# Mutating a minibinder against an acyl-CoA synthetase/acetyltransferase

The target is an acyl-CoA synthetase/acetyltransferase from Enterobacterales, or possibly one domain of it.

Target sequence: MSQRGLEALLRPKSIAVIGASDKVGRAGTTMMKNLLSGGFNGPVFPVNPTRNSVSGVFTYPSIDKLPQVPDLAIICTHHRRNLELLEQLGQSGCKAVIVLSAQSEQFQAIKTLCQQYHIRLLGPNSLGLLAPWQGLNASFSPLPVKKRQIGIYLTISSSS

Starting binder: MDFKNLPKYNVEYFLRDDKGDEAIIPMSDNYLDDKGNVINEYDSEDIFKDFKKYITEIKIIPQ

Computed backbone of the complex, before any changes:
């Protein structure tokens, strides 16, 4: 596993949101809101094939139209698109991907594609990633947003 | 492999790297086996194998 894939997952400098939306109740809507409000300093690329904008940000119609390879891509679309999107992201050179959901029948194919393209996968069934010291709120759920409280639940415990 | 009608849990993985940087990675649809170990269908152990040494805490939360 390349250290670059781990770095892109834990400290991304750019993020694509595949299936970004403005519709209430959509995962792509929650992700965009949390990313934009969380203080992330890098570019966020909303990808949506039919909308010209999401949350006031111009969209890109597809992965191949992105202006650069994102450090991290977050797949918020219906699970039927997972394998096609992973293929496209892998071909583009993206090395870290978060997948919210998948059907059990997809699990092995997802693993095989990520191994083929050297993609660090967080998912399926991921609820996101929080790195508060960077202002990163890439989550699908509301969390307390005070920087000190979000990233600093300090349990004095030995790790195994 | 079989996840029958077991109760479901969210699992939050707390990470700290060698530089002291921290992250929280929440995962859904986990279960507990008879010994209290976290199990799931997507094989979270495989997902976290490369940064296992950075895990400082695991919280198990009922869904």
């Amino acid at each position: 596993m390349s250290q670059r894939g781990l770095e892109a997952l834990l400290r991304p400098k750019s993020i694509a949101v595949i299936g970004a939306s403005d519709k209430v109740g959509r995962a792509g809507t929650t992700m965009m809101k949390n990313l934009l409000s969380g203080g992330f300093n890098g570019p966020v690329f909303p990808v949506n094939p039919t909308r010209n904008s999401v949350s006031g940000v111009f969209t890109y119609p597809s992965i191949d139209k992105l202006p650069q390879v994102p450090d991290l891509a977050i797949i918020c679309t219906h699970h039927r698109r997972n394998l096609e999107l992973l293929e496209q992201l892998g071909q583009s050179g993206c090395k870290a991907v978060i997948v919210l959901s998948a059907q059990s029948e997809q699990f092995q194919a997802i693993k095989t594609l990520c191994q083929q393209y050297h993609i660090r996968l967080l998912g399926p069934n991921s609820l996101g990633l929080l790195a508060p010291w960077q202002g990163l709120n890439a989550s699908f759920s509301p969390l307390p947003v005070k920087k000190r409280q979000i990233g600093i639940y300090l349990t004095i415990s030995s790790s195994s | 492999m079989d996840f029958k009608n077991l109760p479901k849990y969210n699992v939050e993985y707390f990470l700290r790297d060698d530089k002291g940087d921290e992250a929280i990675i929440p995962m859904s649809d986990n279960y507990l086996d008879d010994k209290g170990n976290v199990i799931n269908e997507y094989d979270s152990e495989d997902i976290f194998k490369d940064f296992k040494k950075y895990i400082t805490e695991i919280k198990i939360i009922p869904q």

Every structure and binding effect here is computed rather than measured, so read each as a prediction.

## 1. Asparagine 10 to isoleucine

The binder's Asn10 rests against target Leu127. Isoleucine here renders the binder far less potent in predicted binding. The variant has no reliable modelled pose, so contacts cannot explain the loss. The starting design remains the incumbent, our best so far.

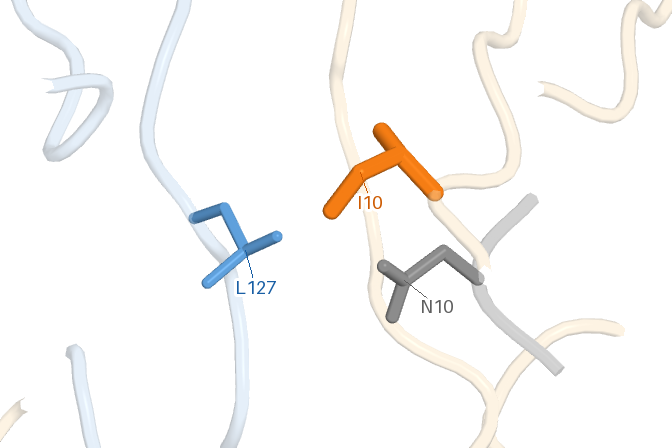
Asparagine 10 (gray) to isoleucine (orange), with target Leu127 (blue). Here and below, any dashes link polar atoms that lie close in one sampled model; the text counts only contacts that most of the models share.

## 2. Isoleucine 25 to leucine, proline 26 to lysine

Binder Ile25 touches target Leu122 and Leu129. Next along the strand, Pro26 lies against target Leu127 and Gly128, sharing a backbone hydrogen bond with the former. When both mutations enter the incumbent, predicted binding improves, and they are carried forward.

Leu25 keeps the same partners, while Lys26 adds backbone hydrogen bonds to target Ser126 and Gly128. Binder Met27 gains contact with target Leu122 and Gly123, although binder Ile47 leaves the latter. Proline lacks a backbone NH, so replacing it plausibly lets the strand pair more fully, but neither mutation is tested alone.

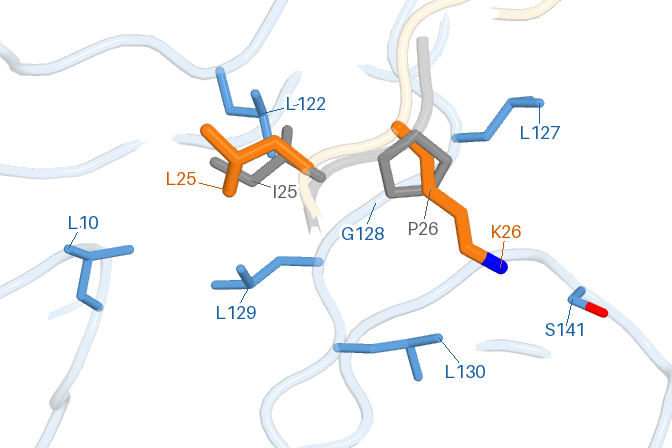
Isoleucine 25 to leucine and proline 26 to lysine, with target residues including Leu122, Leu127, Gly128 and Leu129.

## 3. Aspartate 50 to serine

Asp50, in a binder loop, forms a salt bridge with target Arg120. Predicted affinity after the switch to serine: sharply reduced. No trustworthy pose emerges, but a neutral serine cannot form that bridge, which may explain the drop.

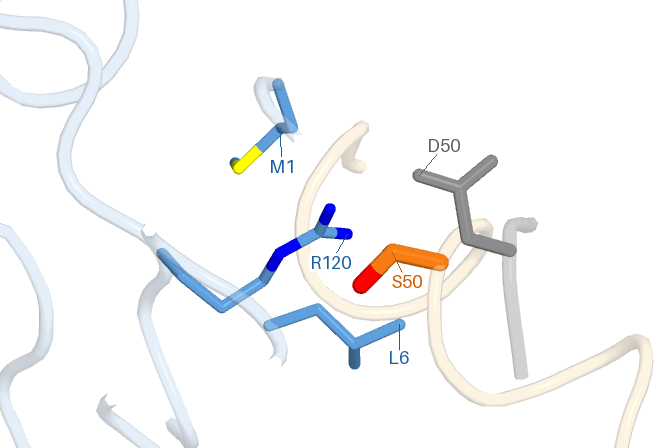
Aspartate 50 to serine, overlaid on the incumbent's pose, with target Met1, Leu6 and Arg120.

## 4. Asparagine 10 to glutamate, glutamate 41 to lysine

Binder Asn10 touches target Leu127, and the binder's loop residue Glu41 hydrogen-bonds to target Ser104 and leans on Phe107. My read of the prediction for this pair: probably a large loss in affinity.

The binder shifts. Its Glu10 still reaches Leu127, but Lys41 finds no lasting partner, and Met27 leaves target Leu122 and Gly123. Either change in charge could be responsible.

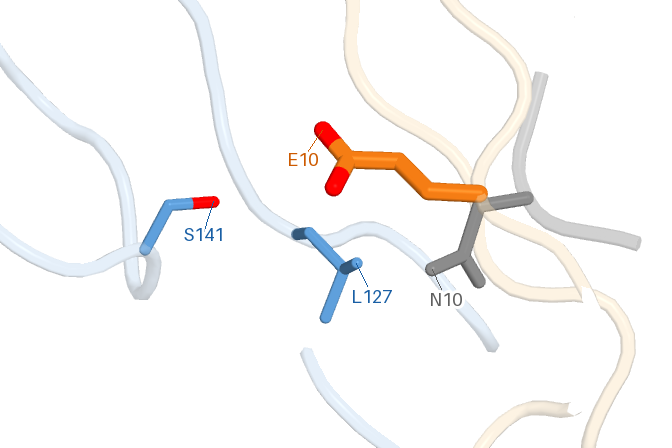
Asparagine 10 to glutamate, with target Leu127 and Ser141.

## 5. Tyrosine 42 to asparagine

Tyr42, in a binder loop, nestles against target Phe107, Pro124 and Asn125. Asparagine is predicted to make the binder less potent. The pose moves, and Asn42 keeps Phe107 and Pro124 but loses Asn125. A broad aromatic ring probably covers this patch better than a small amide.

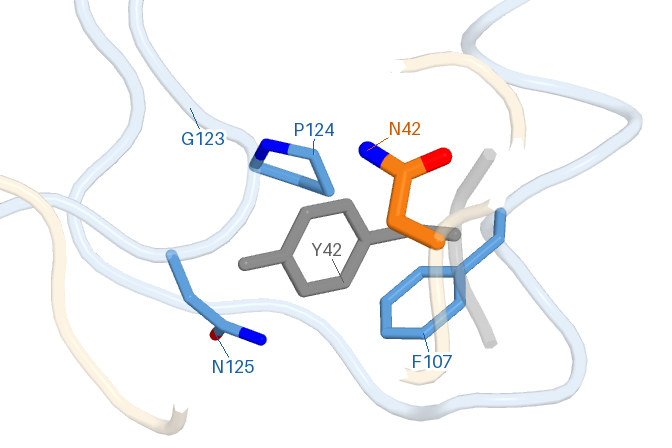
Tyrosine 42 to asparagine, with target Phe107, Gly123, Pro124 and Asn125.

## 6. Isoleucine 24 to lysine, glutamate 41 to lysine

The binder's strand residue Ile24 packs against target Leu130 and pairs with its backbone, while binder Glu41 meets target Ser104 and Phe107. When both lysines are introduced, computed binding declines steeply.

The variant cannot be placed with confidence. A charge beside the greasy Leu130 may be costly, but Lys41 also appears in variant 4, so the blame stays unassigned.

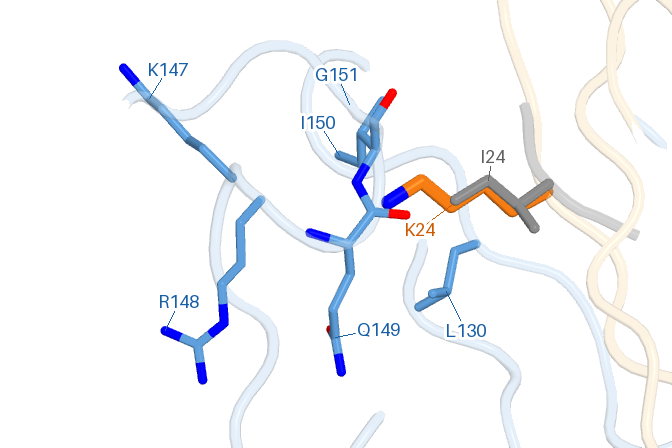
Isoleucine 24 to lysine, overlaid on the incumbent's pose, with target Leu130 and Lys147 through Gly151.

## 7. Leucine 25 to phenylalanine

Binder Leu25 sits against target Leu122 and Leu129. Expected affinity with phenylalanine: greatly reduced. There is no dependable pose to inspect. Since isoleucine and leucine both fit here, the ring may simply be too bulky.

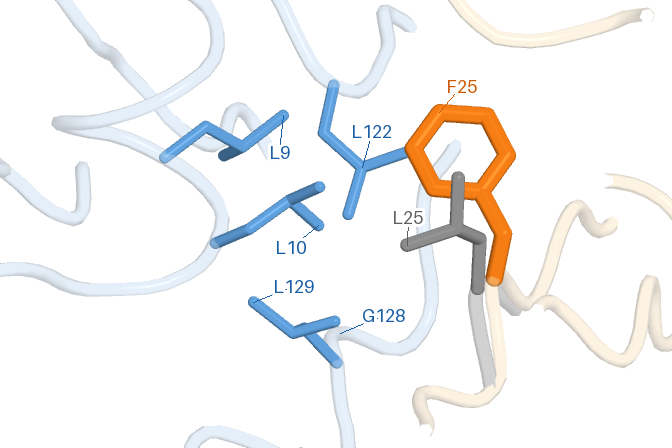
Leucine 25 to phenylalanine, overlaid on the incumbent's pose, with target residues including Leu122 and Leu129.

## 8. Phenylalanine 51 to leucine

Phe51, in a binder loop, contacts target Leu6, Leu9 and Leu10. My read on leucine here: probably a gain in predicted affinity. This variant becomes the incumbent.

Leu51 touches only Leu6, and binder Lys19 loses a salt bridge to target Glu7, so the contacts do not explain the gain. Perhaps a smaller hydrophobic side chain sits more comfortably beside the target helix.

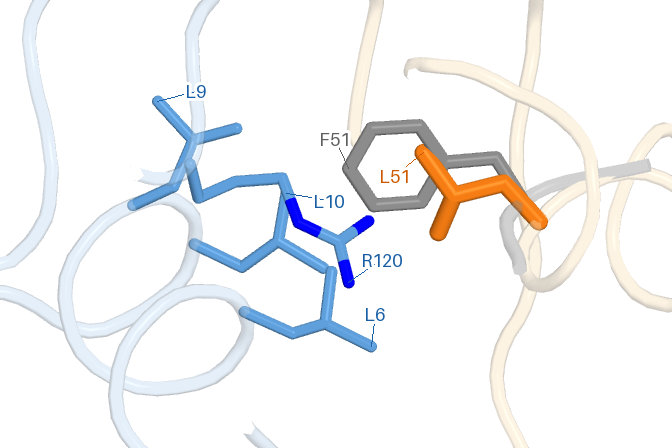
Phenylalanine 51 to leucine, with target Leu6, Leu9, Leu10 and Arg120.

## 9. Asparagine 10 to aspartate, glutamate 22 to asparagine

Binder Asn10 contacts target Leu127, and the binder's strand residue Glu22 makes a backbone hydrogen bond to target Trp133. Together, the mutations leave the binder much less potent in the prediction.

Asp10 stays on Leu127, and Asn22 touches Trp133 without the hydrogen bond. As in variant 4, an acid at position 10 accompanies a large loss, but neither variant isolates it.

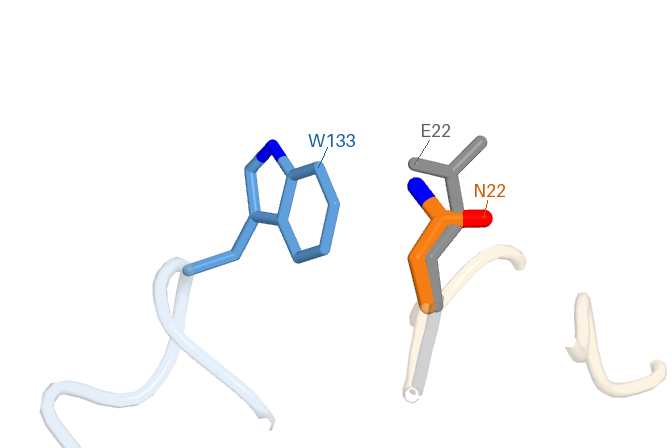
Glutamate 22 to asparagine, with target Trp133.

## 10. Asparagine 10 to isoleucine

Binder Asn10 still lies against target Leu127, now in a design carrying Leu25, Lys26 and Leu51. When isoleucine goes into this incumbent, modelled binding declines.

Ile10 keeps the Leu127 contact, but the binder repositions, bringing its Asn30 and Tyr31 to target Asn125 and Pro124. Asparagine may help set the binder's local shape in a way isoleucine cannot.

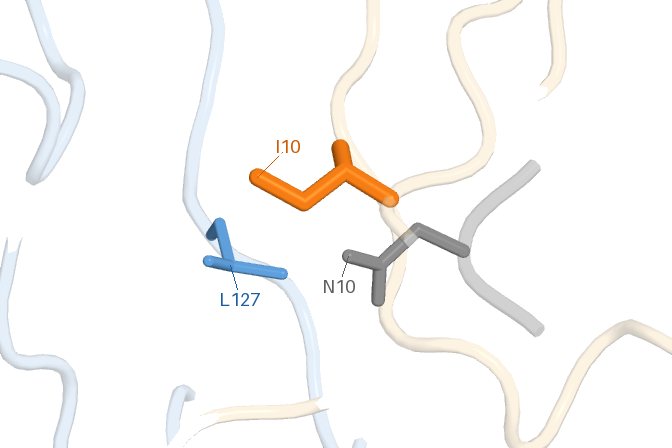
Asparagine 10 to isoleucine, with target Leu127.

## 11. Leucine 51 to glutamate

Binder Leu51 rests on target Leu6. Computed affinity after the change to glutamate: reduced. Glu51 retains that contact and forms a salt bridge with target Arg120, while binder Asp50 loses its own. The variant seems merely to trade bridges, at the price of a charge beside a hydrophobic residue.

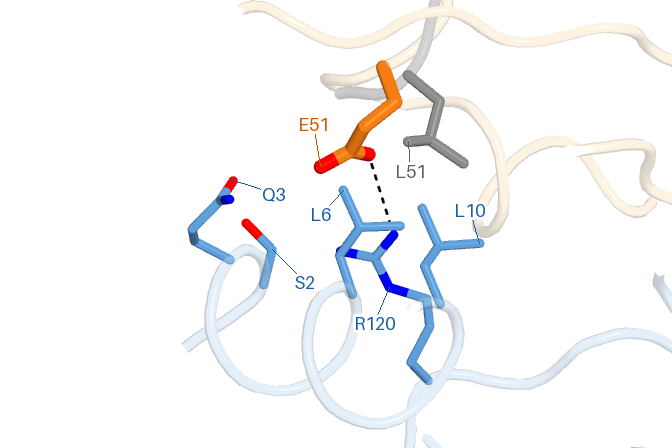
Leucine 51 to glutamate, with target residues including Leu6, Leu10 and Arg120.

## 12. Glutamate 41 to leucine

In the incumbent, binder Glu41 leans on target Phe107. My read on leucine: probably no real difference in predicted affinity, so glutamate stays. Leu41 touches the same ring, suggesting that this contact does not need a negative charge.

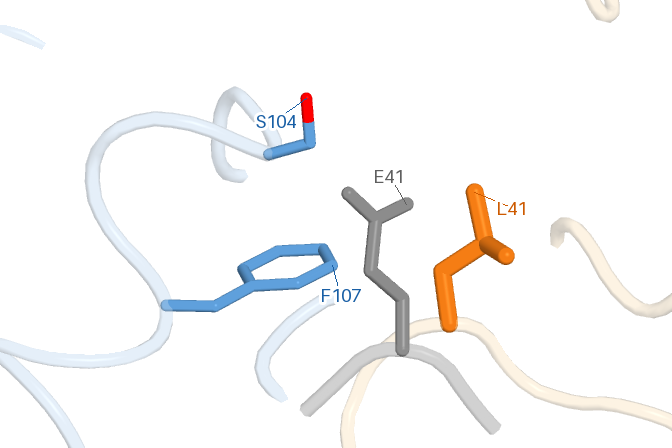
Glutamate 41 to leucine, with target Ser104 and Phe107.

## 13. Aspartate 43 to methionine

Asp43, in a binder loop, only grazes target Lys111. Methionine is predicted to render the binder far less potent. Met43 brushes target Gly123 instead. Opposite charges attract without close packing, so the aspartate may contribute more than its light contact suggests.

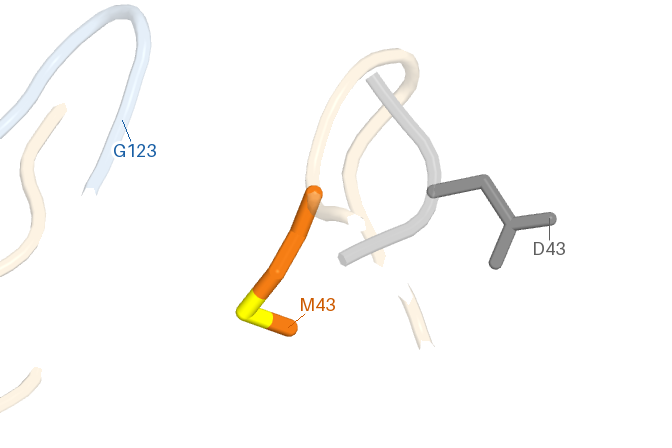
Aspartate 43 to methionine, with the earlier binder overlaid on the new pose near target Gly123.

## 14. Aspartate 46 to glutamate

Asp46, on the binder's helix, makes glancing contact with target Lys111 and Gln115. When glutamate takes its place, predicted binding improves, giving a new incumbent.

Glu46 only skims Lys111, so the contacts offer little explanation. Its extra length might position the charge more favorably.

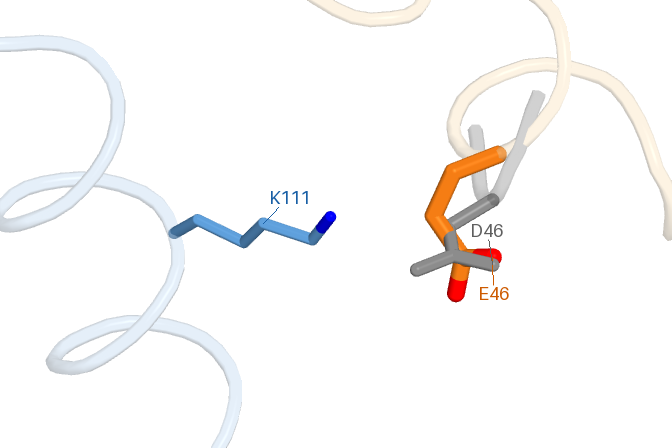
Aspartate 46 to glutamate, with the earlier binder overlaid on the new pose near target Lys111.

## 15. Glutamate 22 to leucine, isoleucine 60 to glutamate

Binder Glu22 lightly brushes target Leu130 through Trp133, while Ile60, on another binder strand, has no consistent target contact. Predicted affinity after both mutations: much reduced.

No reliable pose results. Glutamate at position 60 could disturb the binder's own fold, but the two effects cannot be separated.

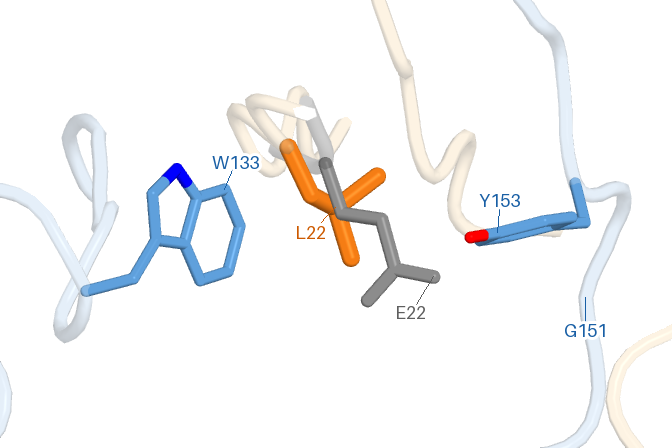
Glutamate 22 to leucine, with target Trp133, Gly151 and Tyr153.

## 16. Aspartate 29 to histidine

Asp29, in a binder loop, hydrogen-bonds to target Asn125. My read on histidine: probably a large loss in predicted affinity.

His29 touches Asn125 without that bond, and binder Tyr42 trades Asn125 for target Ile110 and Lys111. The small acid likely helps organize this corner of the interface.

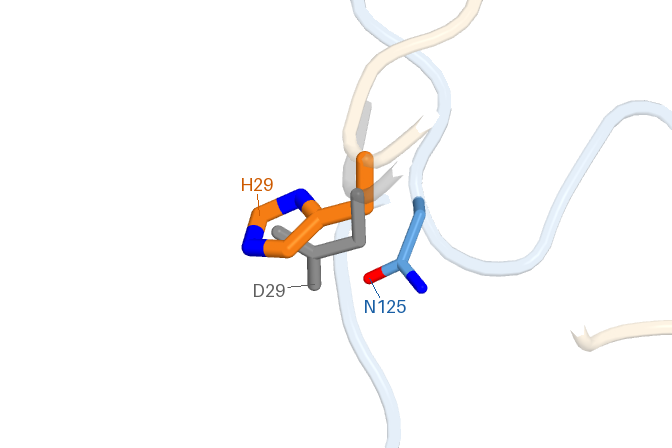
Aspartate 29 to histidine, with target Asn125.

## What the predictions favor

The best design is variant 14, carrying Leu25, Lys26, Glu46 and Leu51. Its interface is modelled with confidence, and its predicted binding is far better than the starting design's.

Final binder: MDFKNLPKYNVEYFLRDDKGDEAILKMSDNYLDDKGNVINEYDSEEIFKDLKKYITEIKIIPQ

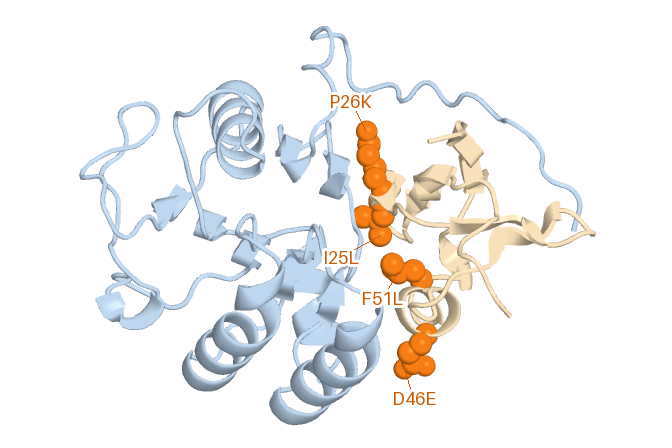
The final complex, with the target pale blue, the binder pale orange and the mutated side chains as orange spheres.

The predictions favor a binder whose residues 24 to 28 pair, backbone to backbone, with target Asn125 through Leu130. Medium aliphatic side chains suit binder positions 24 and 25, facing target Leu130, Leu122 and Leu129, and position 26 probably benefits from a free backbone NH. Around that strand, the binder does best with an aromatic ring at 42 against target Phe107 and Pro124, and leucine at 51 against target Leu6.

Binder acids are favored at 50 for target Arg120, at 43 and 46 near target Lys111, and at 29 for target Asn125. Binder Asp17 and Asp21 also form salt bridges with target Arg11, though neither is tested.

On the binder, the predictions argue against replacing Asn10, putting a ring at 25, shrinking Tyr42, placing an acid at 51, or removing the acids at 29, 43 and 50. Position 41 accepts glutamate or leucine, while lysine there appears only in double mutants with much weaker predicted binding.